Engineer: The surface this antibody Fv covers is a patch of strands and loops on a DUF3224 domain-containing protein from Verrucomicrobiota.

The target sequence is: MNIDLSNPDGQGIFAITAIQHKGQVMTAHMEGKVEGYGLVRLTHDYEHISNVGHDGRSGGTVSGTAEAILDNGGVVSTPHMGTFTRDGGKMTVYFTDYVTNGDFNFVRFEVDLISKSSNVSFWSLK

The starting heavy and light chains are: VH: QVQLQQSGADLVRPGASVKLSCTASGFIYSGLLMHWVKQRPEQGLEWIGRIQLGLLTTKYAPKFQDKATLTADTSSNTAYLQLSSLTSEDTAVYYCGRGQFRLSWGQGTTLTVSS VL: DIVMTQSQKLMSTSVGDRVSITCKASQIVGQYLAWYQQKPGQSPKPLIYLANRRHTGVPDRFTGSGSGTDFTLTINNVQSDDLADYFCLQADDDPYTFGAGTKLELK

The two are predicted to dock like this:
Amino acid sequence: MNIDLSNPDGQGIFAITAIQHKGQVMTAHMEGKVEGYGLVRLTHDYEHISNVGHDGRSGGTVSGTAEAILDNGGVVSTPHMGTFTRDGGKMTVYFTDYVTNGDFNFVRFEVDLISKSSNVSFWSLK
Amino acid sequence: QVQLQQSGADLVRPGASVKLSCTASGFIYSGLLMHWVKQRPEQGLEWIGRIQLGLLTTKYAPKFQDKATLTADTSSNTAYLQLSSLTSEDTAVYYCGRGQFRLSWGQGTTLTVSS
Amino acid sequence: DIVMTQSQKLMSTSVGDRVSITCKASQIVGQYLAWYQQKPGQSPKPLIYLANRRHTGVPDRFTGSGSGTDFTLTINNVQSDDLADYFCLQADDDPYTFGAGTKLELK
């Protein structure tokens, strides 16, 4: 099985609704619609594990939870963890998630902290 | 890449029912949405509804609520559109599409309702 | 229902031109807007999704722009193969609704 990064199985867009900083952790709250999952709300904690590098980039770990409200009104959720890189106001985030409905996904976020938006792409791993 | 294969053209009498099919090949996840769309030359494109394959949950456009029934067989990755009480207004090309924000479309099925 | 209006029903152009096709929603649909190309006897082919993203294999001369209610599909350097119907689809709220289409033809 190959993952073609140019051809995700599903996509979505999030608005960043709040950002909080506490120590080295940035918490972002997001909401938006994601293909096949309806309205999704999530919280990501970004913890930088490296100092600003010699090229101005940084990175670290992400942890979070997401909840999706499906077409039938049912709710699924996914605690997840991964890693990110950051270059100024832009972040690239990768994680896998295991959803309470049994879905298993590889997930990429492309976060723009200035425009307060995030693009999500996912690839089913089942 | 996923491809959609629709059932062949059908000629039916008014008052009958018909069941059109759309089979997806390739990898299918439980959240995948399958849509049905009606196209007539002078009325354009009309969304009939969708079915979510894993849950079999359906949503319909109000105009089609009493005309269309969407079902699916997850073991064969096939979605179905059943149209009831057919009239000449049901003569159209019917497309299936997969996804949501980026639809991939089947080849279309021509339905002709004629006495 | 959200009404999608393509005010230009027919646009005449020449090979090499730049063309802009518009689509207006009756209420905010955010970025949940797609563009499709359709030629006679064929199924719709995806061009743009999420307002400004090109589908795989779509040439760079097709660009989508806009958000909220006002959307534009721009075709730079029109080719003869681009002569077709173009329509938008909003996927923000049920029922999903289509624009009536814009036919692109040669002068």

What lies in that patch?

Analyst: The target's K33 to G36 run beneath heavy CDR3. Target Q11 and I13 face the light chain, D71 faces heavy CDR2, and D9, D103, F122 and S124 face heavy CDR1. Numbering is sequential along each chain, with no antibody scheme applied. All structures and binding outcomes here are model predictions, not assay measurements.

Engineer: I'm worried heavy S30→T/L33→V/Q100→Y/R102→G might wreck binding. Should I be?

Analyst: Yes, binding is predicted to worsen sharply. Originally heavy Q100 and R102 hydrogen-bond to the target backbone at G36 and P8, and heavy S30 bonds to target D103. The mutant cannot be placed reliably, so its contacts are unknown. Glycine may loosen CDR3, but no single substitution can be blamed.

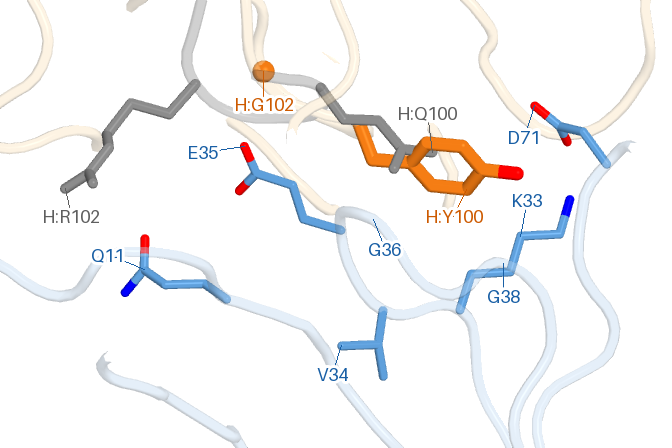
Heavy Q100→Y/R102→G near target E35 and G36, with old side chains gray, new ones orange and target residues blue. Dashes in these pictures mark polar contacts in a single prediction; some don't hold up in repeat predictions, and the text doesn't count them.

Engineer: What's the likely effect of heavy S30→R/F101→W/R102→N with light R53→S?

Analyst: Likely a large loss in binding. Heavy F101 normally lies across target K33, V34 and E35, and light R53 hydrogen-bonds to target N119. Tryptophan adds bulk in CDR3 while asparagine shortens its neighbor's reach. Either might hurt, but there is no dependable bound structure to check.

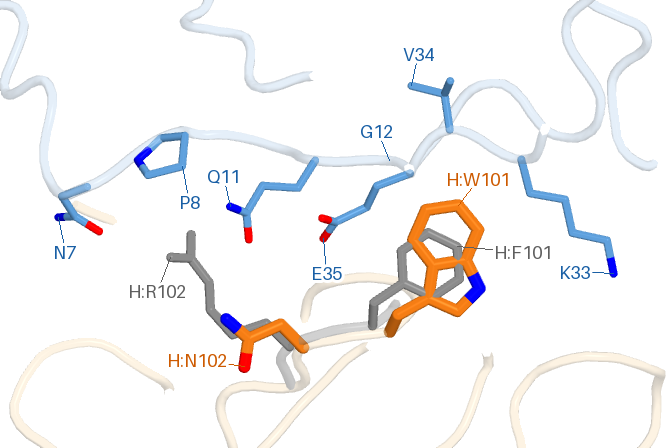
Heavy F101→W/R102→N beside target P8, K33, V34 and E35.

Engineer: Rate light R53→Q as positive, negative, or null for affinity.

Analyst: Positive, most likely. This CDR2 arginine rests against target N119 and hydrogen-bonds to it, whereas glutamine only grazes it. Meanwhile heavy R102 gains a hydrogen bond to target Q11. Perhaps a shorter, neutral side chain lets the neighboring loops settle, though the local contacts don't explain the gain. This becomes the best design so far.

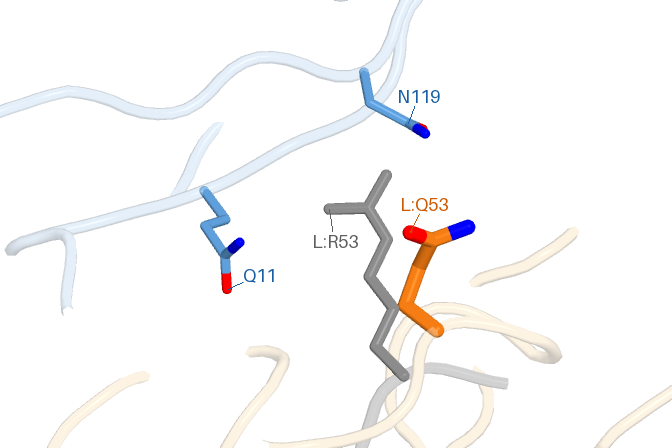
Light R53→Q with target Q11 and N119.

Engineer: Is heavy R50→D/F101→L with light L50→Y/D92→F worth pursuing for binding?

Analyst: No, it is predicted to bind far worse than the best design so far, with no trustworthy placement. Heavy R50 normally forms a salt bridge with target D71, as light D92 does with target K33. The mutant puts acid opposite acid at the first and removes the charge at the second. That is a plausible cause, although the other substitutions also alter contact residues.

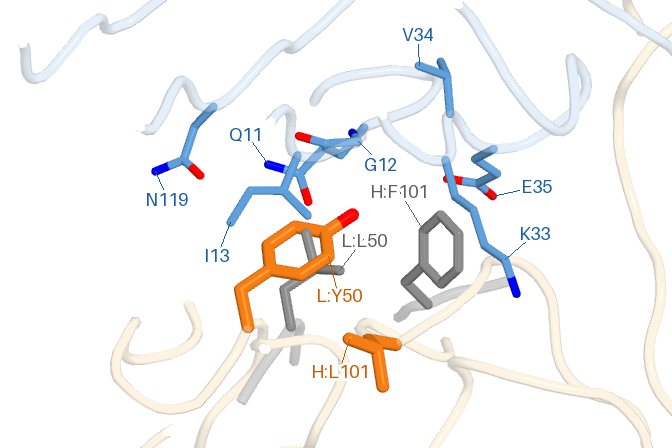
Heavy F101→L and light L50→Y near target G12, I13, K33 and E35.

Engineer: Should I worry that heavy F27→L/S30→R/T57→L/R98→N might wreck binding?

Analyst: Yes, a large drop is predicted. Heavy F27 lies against target D9 and S124, while leucine merely brushes D9. Heavy position 30 loses its hydrogen bond to target D103, and position 98 its bond to the target D9 backbone. Heavy 57 shifts from target D71 to N72, and the heavy R102 bond to target Q11 disappears. These losses probably add up.

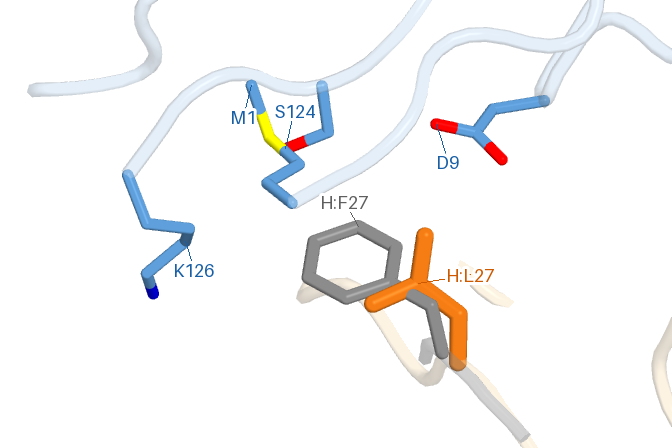
Heavy F27→L beside target D9 and S124.

Engineer: What would heavy F27→Y likely do?

Analyst: Likely no real change in binding. The CDR1 ring stays against target S124 and adds a hydrogen bond to it, but leaves D9, and light L50 loses contact with target I13. The gains and losses may cancel, so heavy F27 stays.

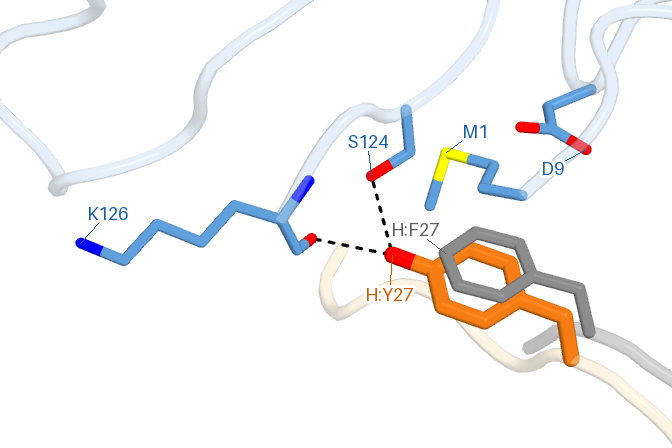
Heavy F27→Y beside target D9 and S124.

Engineer: Is light L50→V positive, negative, or null for affinity?

Analyst: Strongly negative, most likely. This CDR2 leucine covers target G12 and I13, but valine only skims I13, and heavy R102 loses its bond to target Q11. Glycine has no side chain to meet the binder halfway, so valine is probably too short to fill the space.

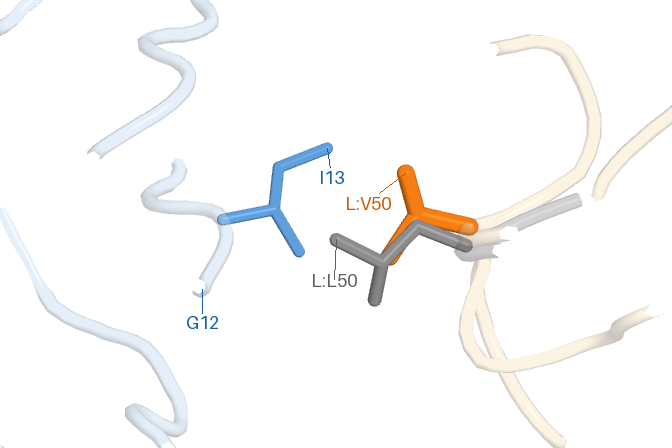
Light L50→V facing target G12 and I13.

Engineer: Is light L50→F worth pursuing?

Analyst: Not for binding on its own, as it is predicted to be about unchanged. The ring keeps target G12 and I13 and also reaches Q11, while light Q53 gains a hydrogen bond to target N119. However, heavy F101 leaves target G12, and light T56 loses its bond to the target S6 backbone. The site seems to accept the extra bulk at a price, and leucine stays for now.

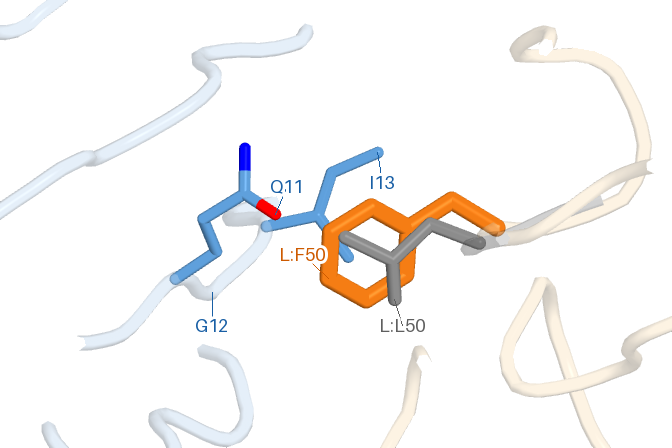
Light L50→F facing target Q11, G12 and I13.

Engineer: I'm worried heavy F101→Y with light T56→Y might wreck binding. Should I be?

Analyst: Yes, binding is predicted to worsen. Heavy Y101 picks up target Q11 but gives up V34 and the backbone-mediated bond to E35, though heavy Q100 gains such a bond. Light Y56, in CDR2, touches target S6 without threonine's hydrogen bond, and light Y32 loses its bond to the target K33 backbone. Weaker hydrogen bonding may be responsible, but the two tyrosines' effects can't be separated.

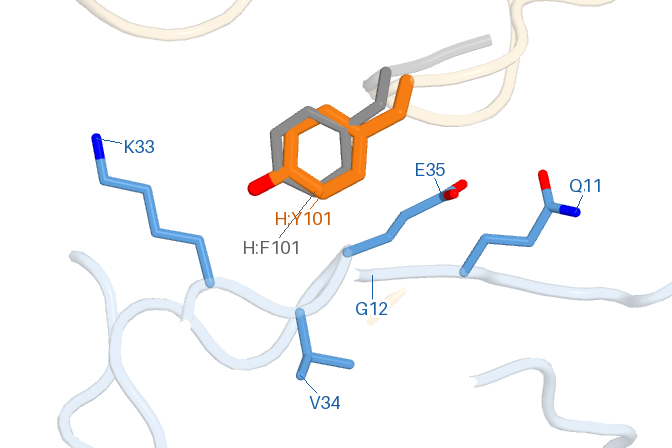
Heavy F101→Y among target Q11, G12, K33, V34 and E35.

Engineer: What's the likely effect of heavy K59→L/R98→K/G99→S with light Q53→G?

Analyst: Likely a large loss in binding. Heavy 59 lets go of target D71, and light 53 of target N119. Heavy K98 keeps the charge but not arginine's bond to the target D9 backbone, and heavy R102 loses its bond to the P8 backbone. Heavy S99 makes only glancing contact with target D9 and E35, apparently too little to compensate.

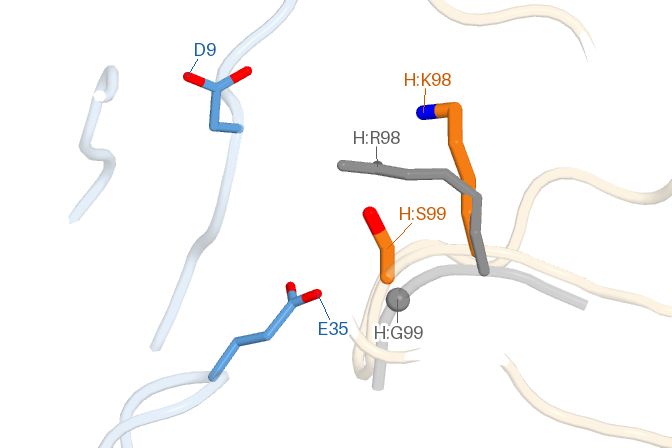
Heavy G99→S/R98→K near target D9 and E35.

Engineer: Rate heavy R98→I/F101→L with light Y32→F/L50→R as positive, negative, or null for affinity.

Analyst: Very negative, most likely, and the bound arrangement is uncertain. Heavy R98 and light Y32 normally hydrogen-bond to the target backbone at D9 and K33, which the replacement side chains cannot do. Heavy 101 also loses its ring, and light 50 brings a charge toward the nonpolar target I13. Any of these could contribute.

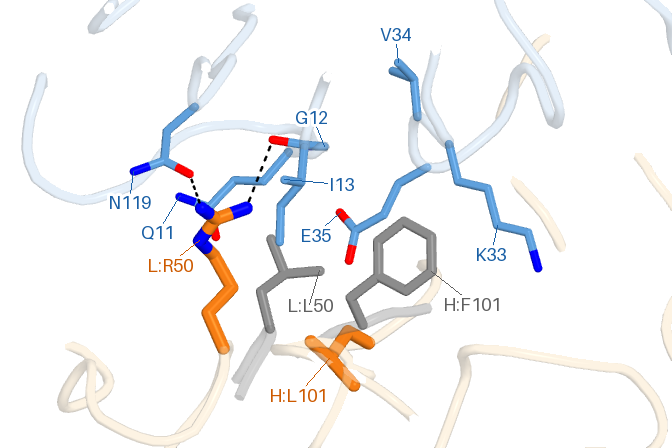
Light L50→R and heavy F101→L near target G12, I13, K33 and E35.

Engineer: Is heavy G31→K with light L50→F worth pursuing for binding?

Analyst: Yes, it is predicted to bind better. Heavy G31 in CDR1 hardly meets target G36, whereas lysine reaches a salt bridge with target D103, and heavy S30 gives up its bond there. Light F50 again spans target Q11 to I13, and light Q53 bonds to N119, while heavy F101 and R102 lose contacts with target G12 and P8. Since light L50→F alone is neutral, the lysine probably supplies the gain. Both substitutions enter the best design so far.

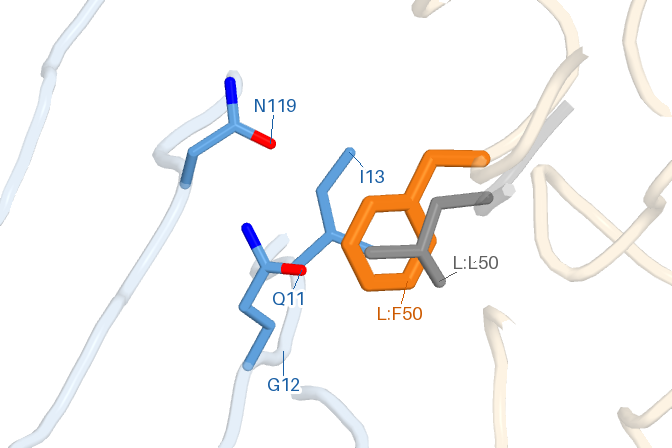
Light L50→F with target Q11, G12, I13 and N119.

Engineer: Should I worry about heavy Y29→F/L33→F/F101→Y with light H55→Y wrecking binding?

Analyst: No, the model expects it to enhance binding. Heavy F33 rests against target D71, where leucine only grazed E35 and G36. Heavy K59 gains a salt bridge to D71, and heavy L32 contacts target E35. Heavy F29 keeps target F122 and S124 but leaves D9. Heavy Y101 leaves target V34 yet bonds to E35 through its backbone. Light 55 has no lasting target contact either way.

A snugger fit around target D71 may explain the gain, but no substitution is isolated, and heavy F101→Y also appears in the weaker mutant with light T56→Y. All four carry forward.

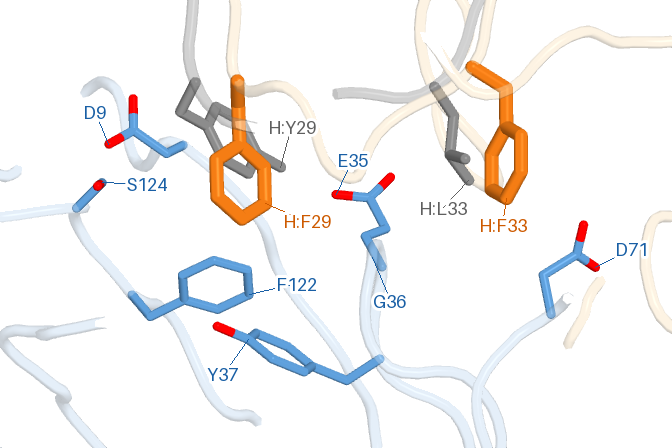
Heavy Y29→F/L33→F near target E35, D71, F122 and S124.

Engineer: What's the likely effect of heavy L32→F?

Analyst: Likely a loss in binding. This CDR1 leucine lies against target E35, while the ring goes to D9 and F122 instead. Heavy F29 loses target F122 and S124, and heavy K59 loses its bond to the D71 backbone, although heavy I28 gains target S124 and K126. The ring seems to displace a useful neighbor, so leucine stays.

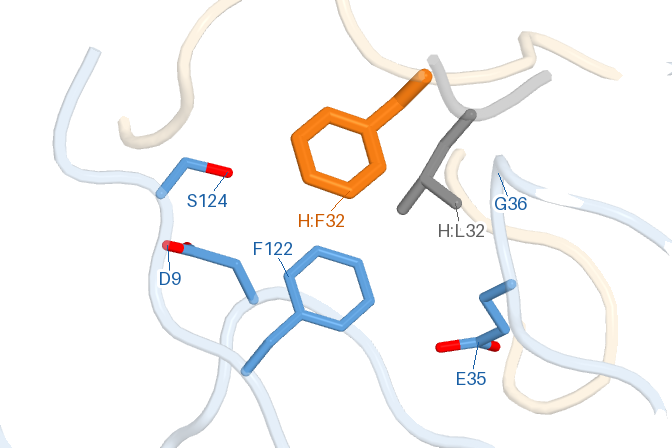
Heavy L32→F among target D9, E35 and F122.

Engineer: Which design comes out best overall?

Analyst: The one with heavy Y29→F/G31→K/L33→F/F101→Y and light L50→F/R53→Q/H55→Y. It has a confidently modelled interface and is predicted to bind far better than the start.

Its sequences are: VH: QVQLQQSGADLVRPGASVKLSCTASGFIFSKLFMHWVKQRPEQGLEWIGRIQLGLLTTKYAPKFQDKATLTADTSSNTAYLQLSSLTSEDTAVYYCGRGQYRLSWGQGTTLTVSS VL: DIVMTQSQKLMSTSVGDRVSITCKASQIVGQYLAWYQQKPGQSPKPLIYFANQRYTGVPDRFTGSGSGTDFTLTINNVQSDDLADYFCLQADDDPYTFGAGTKLELK

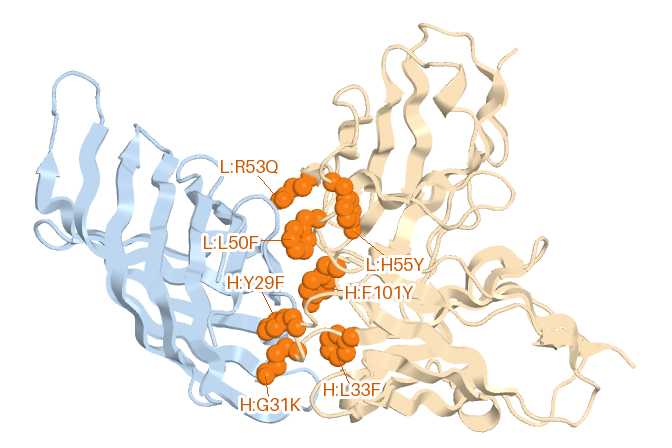
The whole final complex, with the target pale blue, the binder pale orange and side chains that differ from the start as orange spheres.

Engineer: So what does this target want from a binder?

Analyst: The predictions favor matched charges around a closely fitted center. Heavy K31 pairs with target D103, heavy R50 and K59 with D71, heavy R102 with E35, and light D92 with K33. Aromatic rings at heavy 101 and light 32 cover target K33, and heavy Q100 and light Y32 hydrogen-bond to the backbone of that stretch. Heavy F29 covers target F122 and S124, and heavy F33 meets D71. Light 50 suits leucine or phenylalanine over target G12 and I13, and light 53 does better with glutamine than arginine.

The predictions argue against shortening light 50 to valine or enlarging heavy 32 to phenylalanine. They also disfavor mutants that strip several polar contacts at once, including every one replacing heavy R98 or R102, though those residues are never changed alone.